Client: My target is an ArsR/SmtB family metalloregulator transcription factor, or one domain of it: MKNIYLFKALGEETKYKILKCLLSGELCACKIPEKIGKTQSNTSMHLAKLLKWGLIKSRRNGRMILYSIKDRRIEKIFKLIEG

My starting nanobody is: EVQLVESGGGLVQAGDSLRLSCTASGRTISDSIVAWFRQAPGKEREFVSVILAIFGAADYADSVRGRFSISADSAKNTVYLQMNSLKPEDTAVYYCAVADLRYIRQVRNPNIYAHWGQGTQVTVSS

Predicted structure:
């Protein structure tokens, strides 16, 4: 069964921006809101959904939570969209 | 020139299945958004299903989720819509359409689709 969450994530502005900023690699949860221009609370809500959907992954490094892309199809899609 | 040709429509009974095909020429479906829309008499054209063919990632309108299945055969440049457990409410002309991947955030909006097929009639009697 193909994952419909890919369409849902790419079709929602905040989730799209989160995925885009993670293309460059792993980012701390604390930096993501600033990079996408959203509040910490709003960003955390979307990150939780992206984690639950299996599109991103997290790891703890001391006090920091770091996020990265899990579903490599996202990198291919952005390459096709963005050129 | 991009052309889309639908086939597989017909008259069936409620509960039956049909498989629609949409074959593209002039454009490779593997790097495209391909969708099915339908229009019943007197109604607005409505979204049915969409596929991102390169990965087989799909989405569906709530009214067809669990009954319809979209798939792609990139070698044949063809998208299929398997329609199971058909209801009289599924009666419509079914259109396939193709759009550029840059419109991924708007796949349910018919206005982003640059090319449309001529449509195939599906009629489901009770």

Where do they meet?

Consultant: On a helical surface around target Phe7, numbering each chain sequentially rather than by an antibody scheme. The binder surrounds that ring with Val50, Leu52, Ala57 and Asp59 from CDR2, and Ile104 and Val107 from CDR3. Binder Phe55, Leu101 and Arg105 cover neighboring patches. All structures and outcomes here are computed predictions, and real binding may differ.

Client: What does V50I+G56P do to the binder?

Consultant: It scores level with the starting design, which remains the baseline. Ile50 meets target Phe7 as valine does, and Pro56 only grazes target Asn3 and Arg73. Binder Leu52 loses target Ile77 and Val107 loses target Phe7, at no evident net cost.

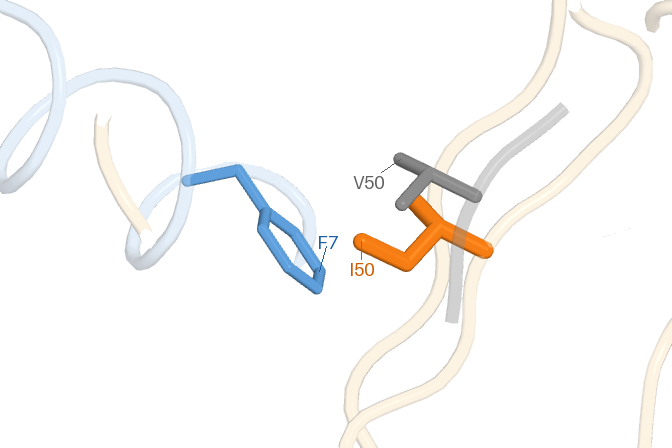
V50I beside target Phe7, with the old side chain gray, the new one orange and the target blue. In every panel, a dashed line is a polar contact in that particular model; the discussion ignores those that don't recur across predictions.

Client: And F55D+R105F?

Consultant: Predicted affinity falls. In the baseline, Phe55 lies against target Arg73, Lys76 and Ile77, and Arg105 against target Gly11, Glu13 and Tyr16. The mutant cannot be placed reliably. Aspartate may be a poor substitute for a ring covering nonpolar carbons, but either change could be responsible.

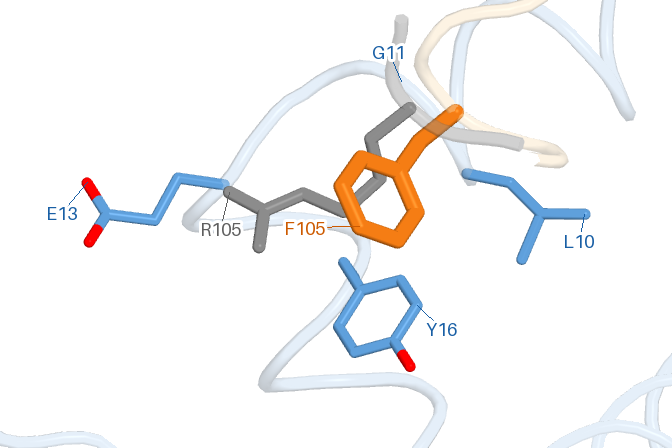
R105F with target Leu10, Gly11, Glu13 and Tyr16.

Client: What about F55W+L101F+R102M?

Consultant: It scores below the baseline. Leu101 normally rests on target Leu80, while Arg102 hardly reaches target Ile81. Larger rings at binder positions 55 and 101 might crowd that helix, though without a dependable structure this is conjecture.

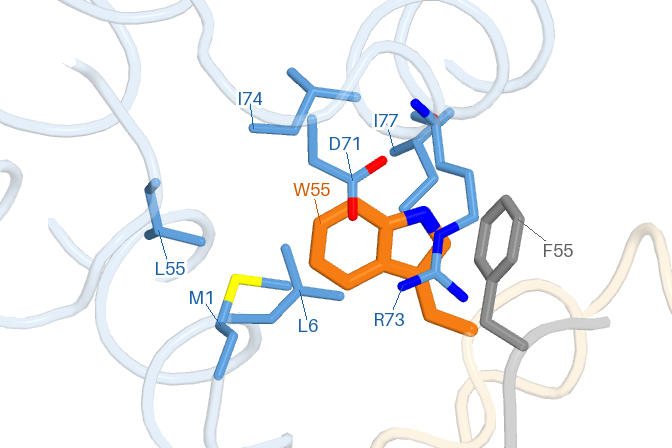
F55W with nearby target residues, including Leu6, Arg73, Ile74 and Ile77.

Client: How does L101I+I104H fare?

Consultant: It is predicted to destabilize the complex. Ile104 sits against target Phe7 and Leu10, a greasy patch that probably suits polar histidine less well. Isoleucine also alters the shape offered to target Leu80, and the mutant's uncertain placement leaves the cause open.

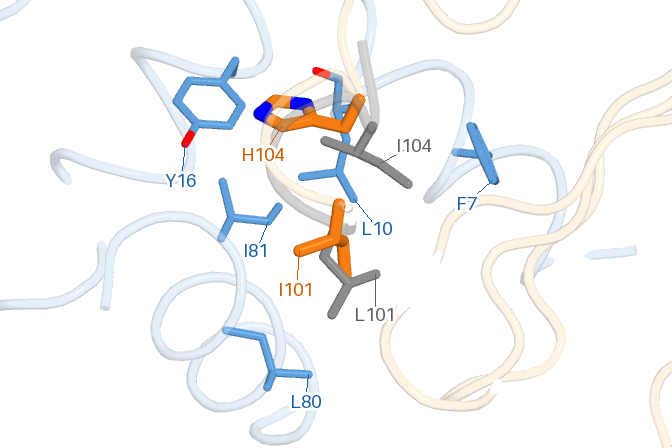
I104H and L101I with target Phe7, Leu10, Tyr16, Leu80 and Ile81.

Client: And V50D+A57I+V107M?

Consultant: This scores below the baseline, with no trustworthy binding arrangement. All three original residues touch target Phe7. Burying aspartate's charge beside that ring is a plausible penalty, but the changes cannot be judged separately here.

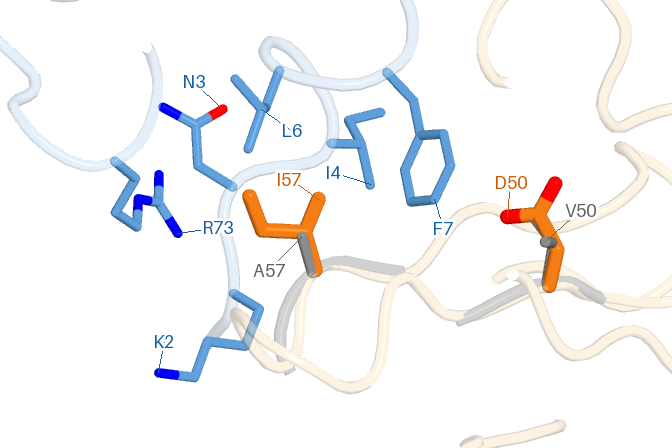
A57I and V50D laid onto the baseline pose, near target Asn3, Leu6 and Phe7.

Client: What happens with D31N+A58G?

Consultant: Predicted affinity rises, and this becomes the baseline. Asn31, in CDR1, drops a negative charge and brushes target Leu80, where aspartate has no steady contact. Gly58 skims target Asn3 and Phe7, whereas alanine skims Ile4 and Phe7. Binder Leu52 loses target Ile77. These contacts do not explain the gain.

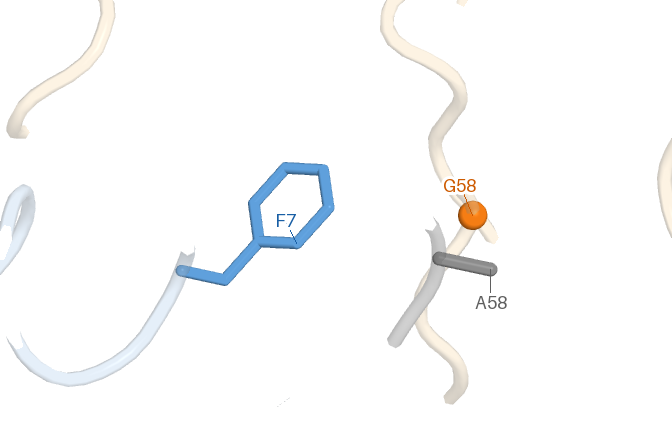
A58G beside target Phe7.

Client: From there, G58M+L101V+V107Y?

Consultant: It is predicted to stabilize the complex greatly, and all three changes carry forward. Met58 forms a backbone-to-backbone hydrogen bond with target Asn3. Val101, though smaller than leucine, touches target Ile81 as well as Leu80. Tyr107 turns a marginal contact into packing against target Phe7 and Gly11, plausibly because glycine leaves room for a broad ring on the helix. Binder Phe55 also gains target Leu80 and a backbone hydrogen bond to Arg73, while Ile54 loses target Lys76. The credit belongs to the set.

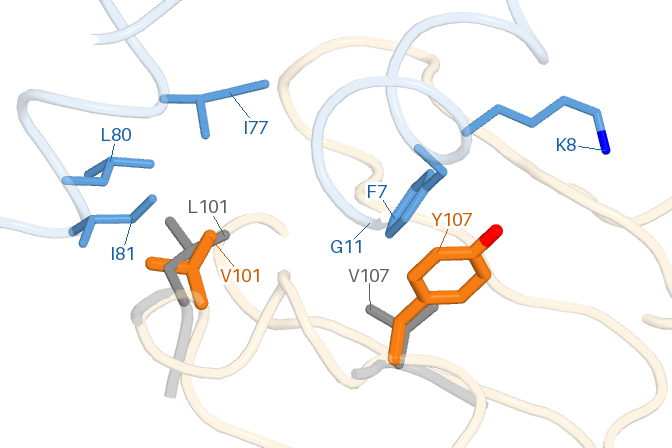
L101V and V107Y with target Phe7, Gly11, Leu80 and Ile81.

Client: What does F55Y+A57Q do?

Consultant: Predicted affinity falls sharply. Tyr55 keeps the backbone hydrogen bond to target Arg73 but loses Leu80, and binder Val101 loses target Ile81. Gln57 adds target Asn3 to alanine's contacts with Leu6 and Phe7. Both changes bring polar groups to largely nonpolar surfaces, where shedding water may cost more than packing repays.

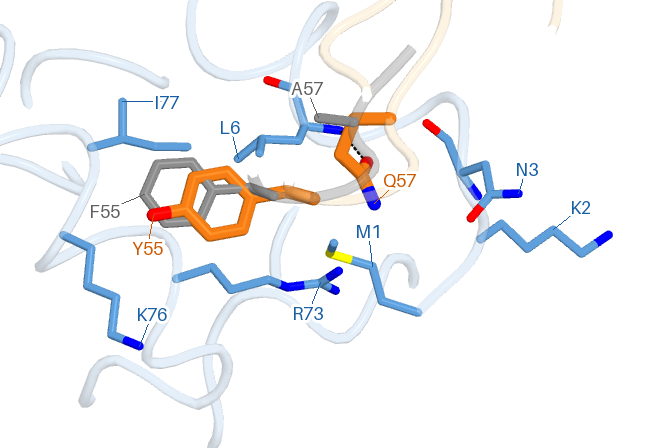
F55Y and A57Q with target Asn3, Leu6, Arg73, Lys76 and Ile77.

Client: And A57I+R105M?

Consultant: That scores above the baseline and replaces it. Ile57 reaches target Asn3, Leu6 and Phe7, as glutamine does, but with a wholly nonpolar side chain. Met105 lies along target Gly11, Glu13 and Tyr16, where the outgoing baseline's arginine meets only Tyr16. Better hydrophobic coverage at either position may outweigh binder Leu52 losing target Phe7 and Ile77. A57I also appears in an earlier losing mutant, so its company matters.

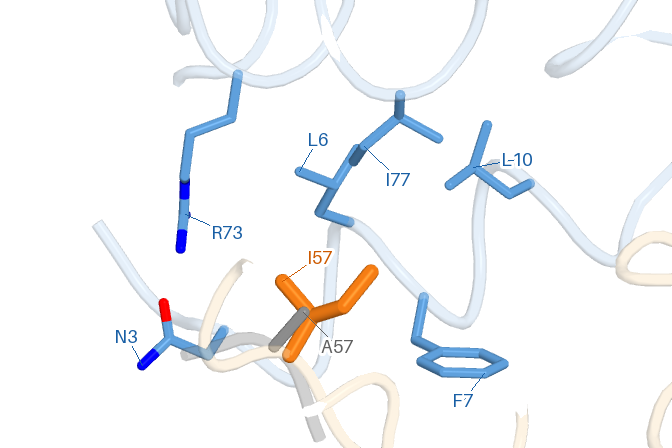
A57I with target Asn3, Leu6, Phe7, Leu10, Arg73 and Ile77.

Client: How about D59E+V101M?

Consultant: It is predicted to destabilize the complex severely. Baseline Asp59 touches target Phe7 and forms a salt bridge with Lys8, while Val101 fits against target Leu80 and Ile81. Both replacements are longer and may overshoot those fits, though no reliable structure shows how.

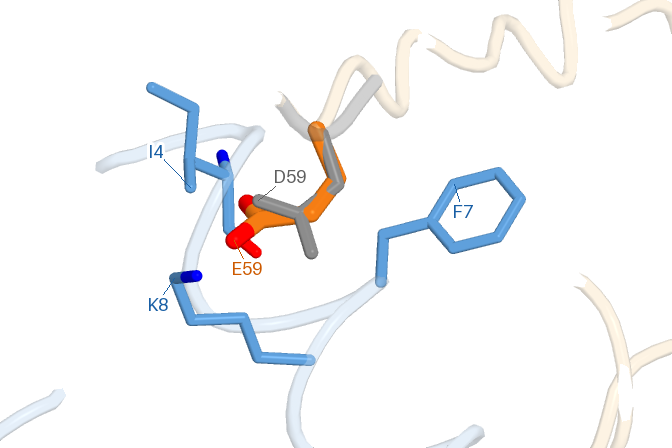
D59E laid onto the baseline pose, with target Ile4, Phe7 and Lys8.

Client: What about M58R+D59E?

Consultant: It scores far below the baseline, and its placement is unresolved. Arginine introduces a charge where Met58 rests against target Asn3 and Ile4. Two losing mutants now share Glu59, suggesting that charge alone is not enough beside target Lys8, but neither isolates that change.

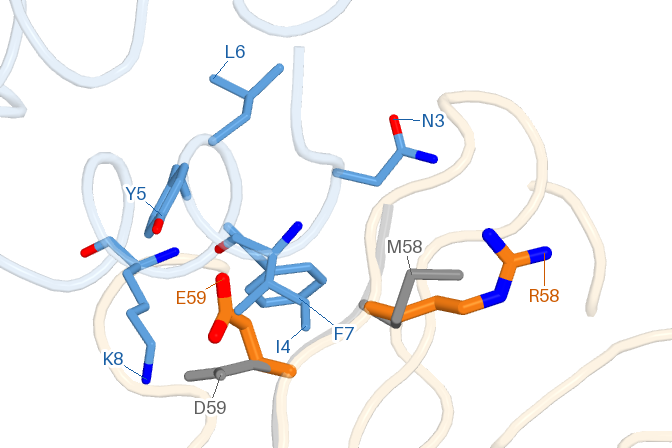
D59E and M58R laid onto the baseline pose, near target Asn3, Ile4, Phe7 and Lys8.

Client: And I57V+Y107R?

Consultant: Predicted affinity falls steeply, with no convincing docked arrangement. Valine trims the side chain facing target Asn3, Leu6 and Phe7. Arginine replaces the ring over target Phe7 and Gly11 with a flexible, charged chain. Either could loosen the enclosure of Phe7.

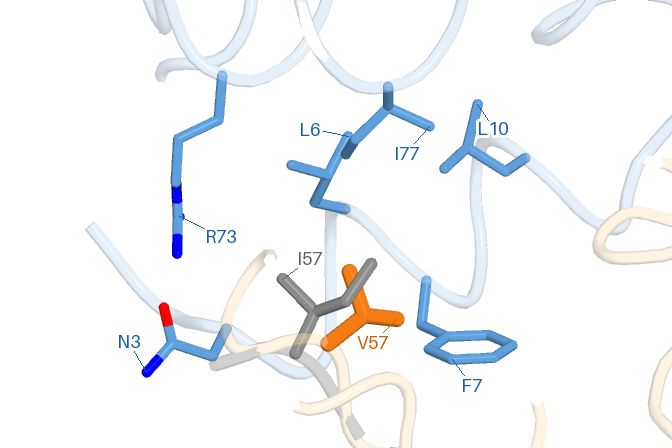
I57V laid onto the baseline pose, near target Asn3, Leu6 and Phe7.

Client: What comes of N31T+Y107V?

Consultant: The mutant scores far below the baseline. Val107 keeps target Phe7 but no longer reaches Gly11, which binder Met105 also loses. Binder Gly56 loses a backbone hydrogen bond to target Asn3. Thr31 gives up only a faint touch on target Leu80, so the missing tyrosine ring is the likelier cause.

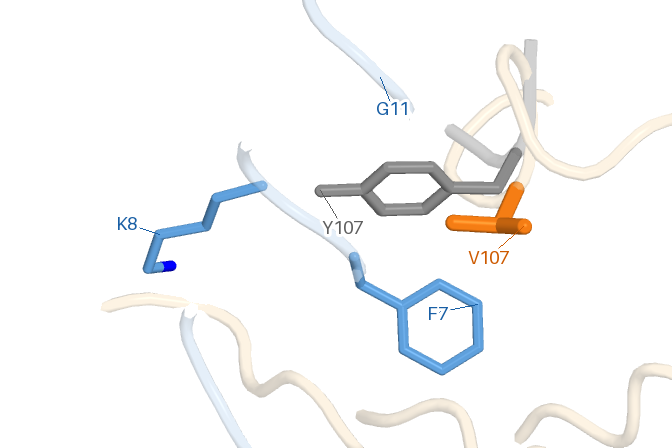
Y107V with target Phe7, Lys8 and Gly11.

Client: And I57V+V101T?

Consultant: It is predicted to destabilize the complex greatly. Val57 retains target Leu6 and Phe7 but loses Asn3, and binder Ile104 loses target Leu10. Thr101 still meets target Leu80 and Ile81, but with a hydroxyl replacing a methyl. Shorter reach and misplaced polarity may both contribute.

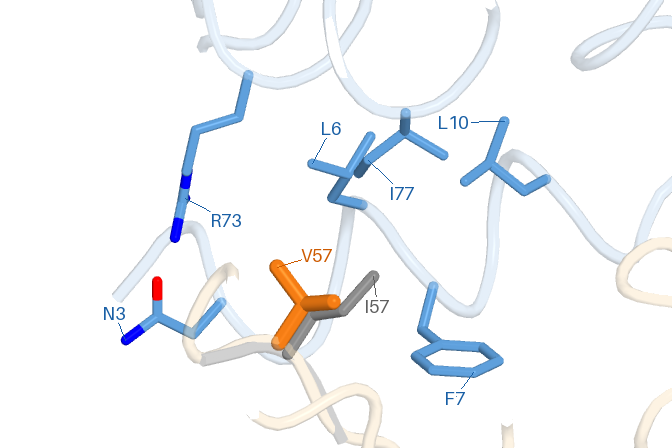
I57V with target Asn3, Leu6, Phe7 and Leu10.

Client: How does V50I+G56Q+I104A do?

Consultant: Predicted affinity falls a long way, and the binding geometry is uncertain. Alanine removes most of a side chain spanning target Phe7, Leu10 and Ile81. Glutamine might disturb the Gly56 backbone hydrogen bond to target Asn3. Ile50 is less suspect, given its presence in an earlier neutral mutant.

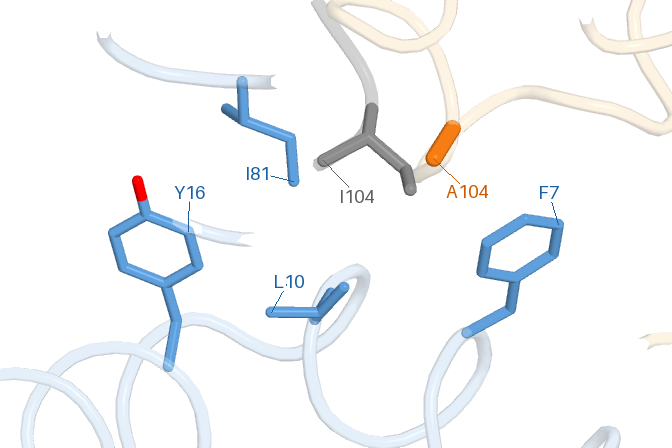
I104A with target Phe7, Leu10, Tyr16 and Ile81.

Client: What about G56Y+D59W+R102A?

Consultant: It scores far below the baseline and has no credible placement. Tryptophan cannot reproduce Asp59's salt bridge with target Lys8, and tyrosine adds bulk where Gly56 approaches target Asn3. Those seem likelier causes than losing Arg102's glancing contact with target Ile81.

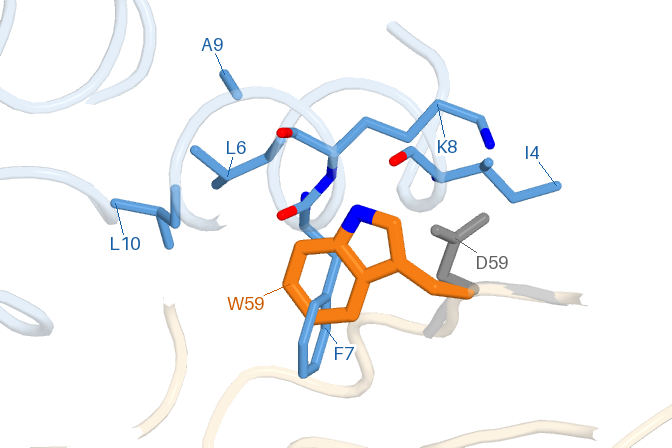
D59W laid onto the baseline pose, near target Ile4, Phe7 and Lys8.

Client: And N31R+I51L?

Consultant: Predicted affinity is essentially unchanged, so the baseline stays. Arg31 settles against target Leu80, which asparagine only brushes, and Leu51 remains at the fringe of target Phe7. Binder Phe55 gains packing with target Arg73. Extra contact does not necessarily bring a benefit.

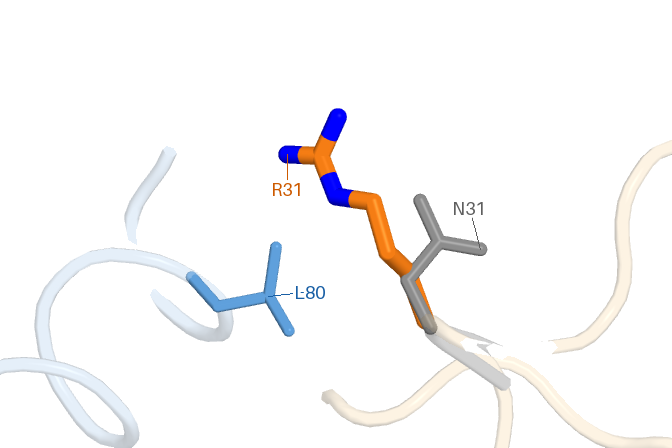
N31R beside target Leu80.

Client: What does I57A+M58S do?

Consultant: It is predicted to destabilize the complex substantially. Ala57 loses target Asn3, and Ser58 only skims target Asn3 and Ile4, where methionine rests firmly. Binder Tyr60 loses target Ile4, and Phe55 loses its hydrogen bond to target Arg73. Shrinking both side chains seems to loosen CDR2, even though Leu52 regains target Phe7 and Ile77.

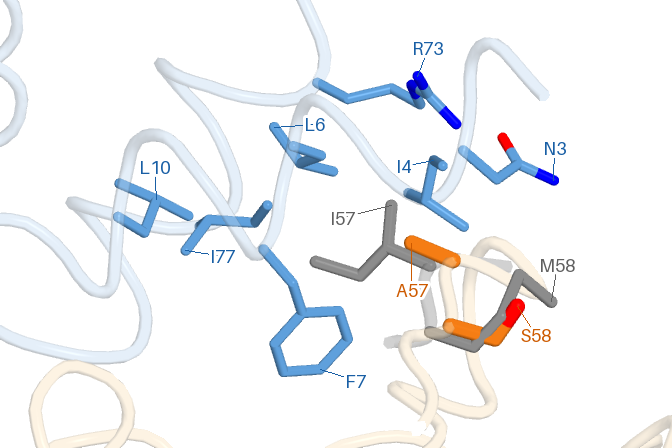
I57A and M58S with target Asn3, Ile4, Leu6 and Phe7.

Client: And I33T+V50T?

Consultant: It scores far below the baseline. Thr33 still grazes target Phe7 and Thr50 still sits against it, so the contacts offer no explanation. One inference is that hydroxyls are costly to bury around this ring.

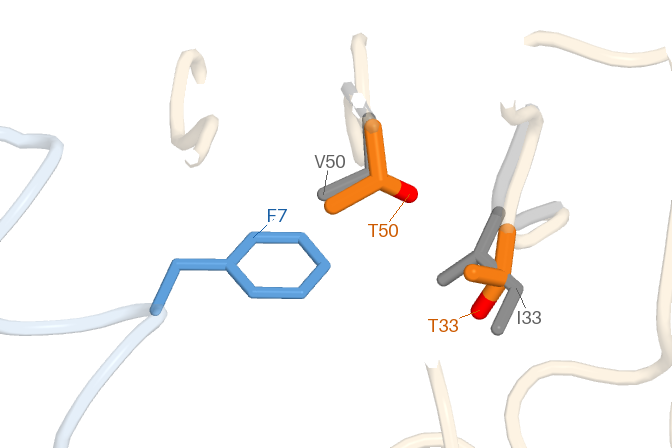
V50T and I33T beside target Phe7.

Client: Which design is best overall?

Consultant: The one carrying D31N+A57I+A58M+L101V+R105M+V107Y, with position 58 reaching methionine by way of glycine. It scores far above the start, and its interface is predicted with confidence.

Its sequence is: EVQLVESGGGLVQAGDSLRLSCTASGRTISNSIVAWFRQAPGKEREFVSVILAIFGIMDYADSVRGRFSISADSAKNTVYLQMNSLKPEDTAVYYCAVADVRYIMQYRNPNIYAHWGQGTQVTVSS

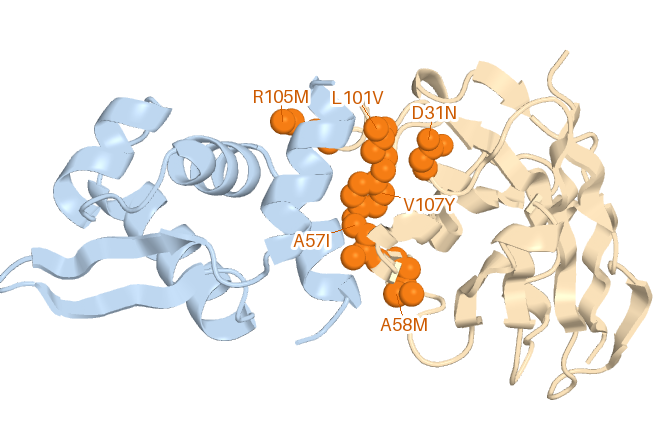
The whole final complex, with the target pale blue, the binder pale orange and side chains that differ from the start as orange spheres.

Client: So what does this target want from a binder?

Consultant: The predictions favor a hydrophobic enclosure for target Phe7, built from a small aliphatic residue at binder position 50, isoleucines at 57 and 104, and a tyrosine at 107 that extends to target Gly11. Around it, they favor Phe55 against target Lys76 and Ile77, compact Val101 against target Leu80 and Ile81, Met58 over target Asn3 and Ile4, and Met105 along target Gly11, Glu13 and Tyr16.

The favored polar links are backbone hydrogen bonds from binder Phe55 and Gly56 to target Arg73 and Asn3, respectively, and a salt bridge from the short Asp59 to target Lys8.

Because the changes come in groups, individual preferences remain inferences. Still, the predictions argue against polar side chains at binder positions 50, 55, 57, 101 and 104, against shrinking 57, 104 or 107, and against enlarging 59 or 101.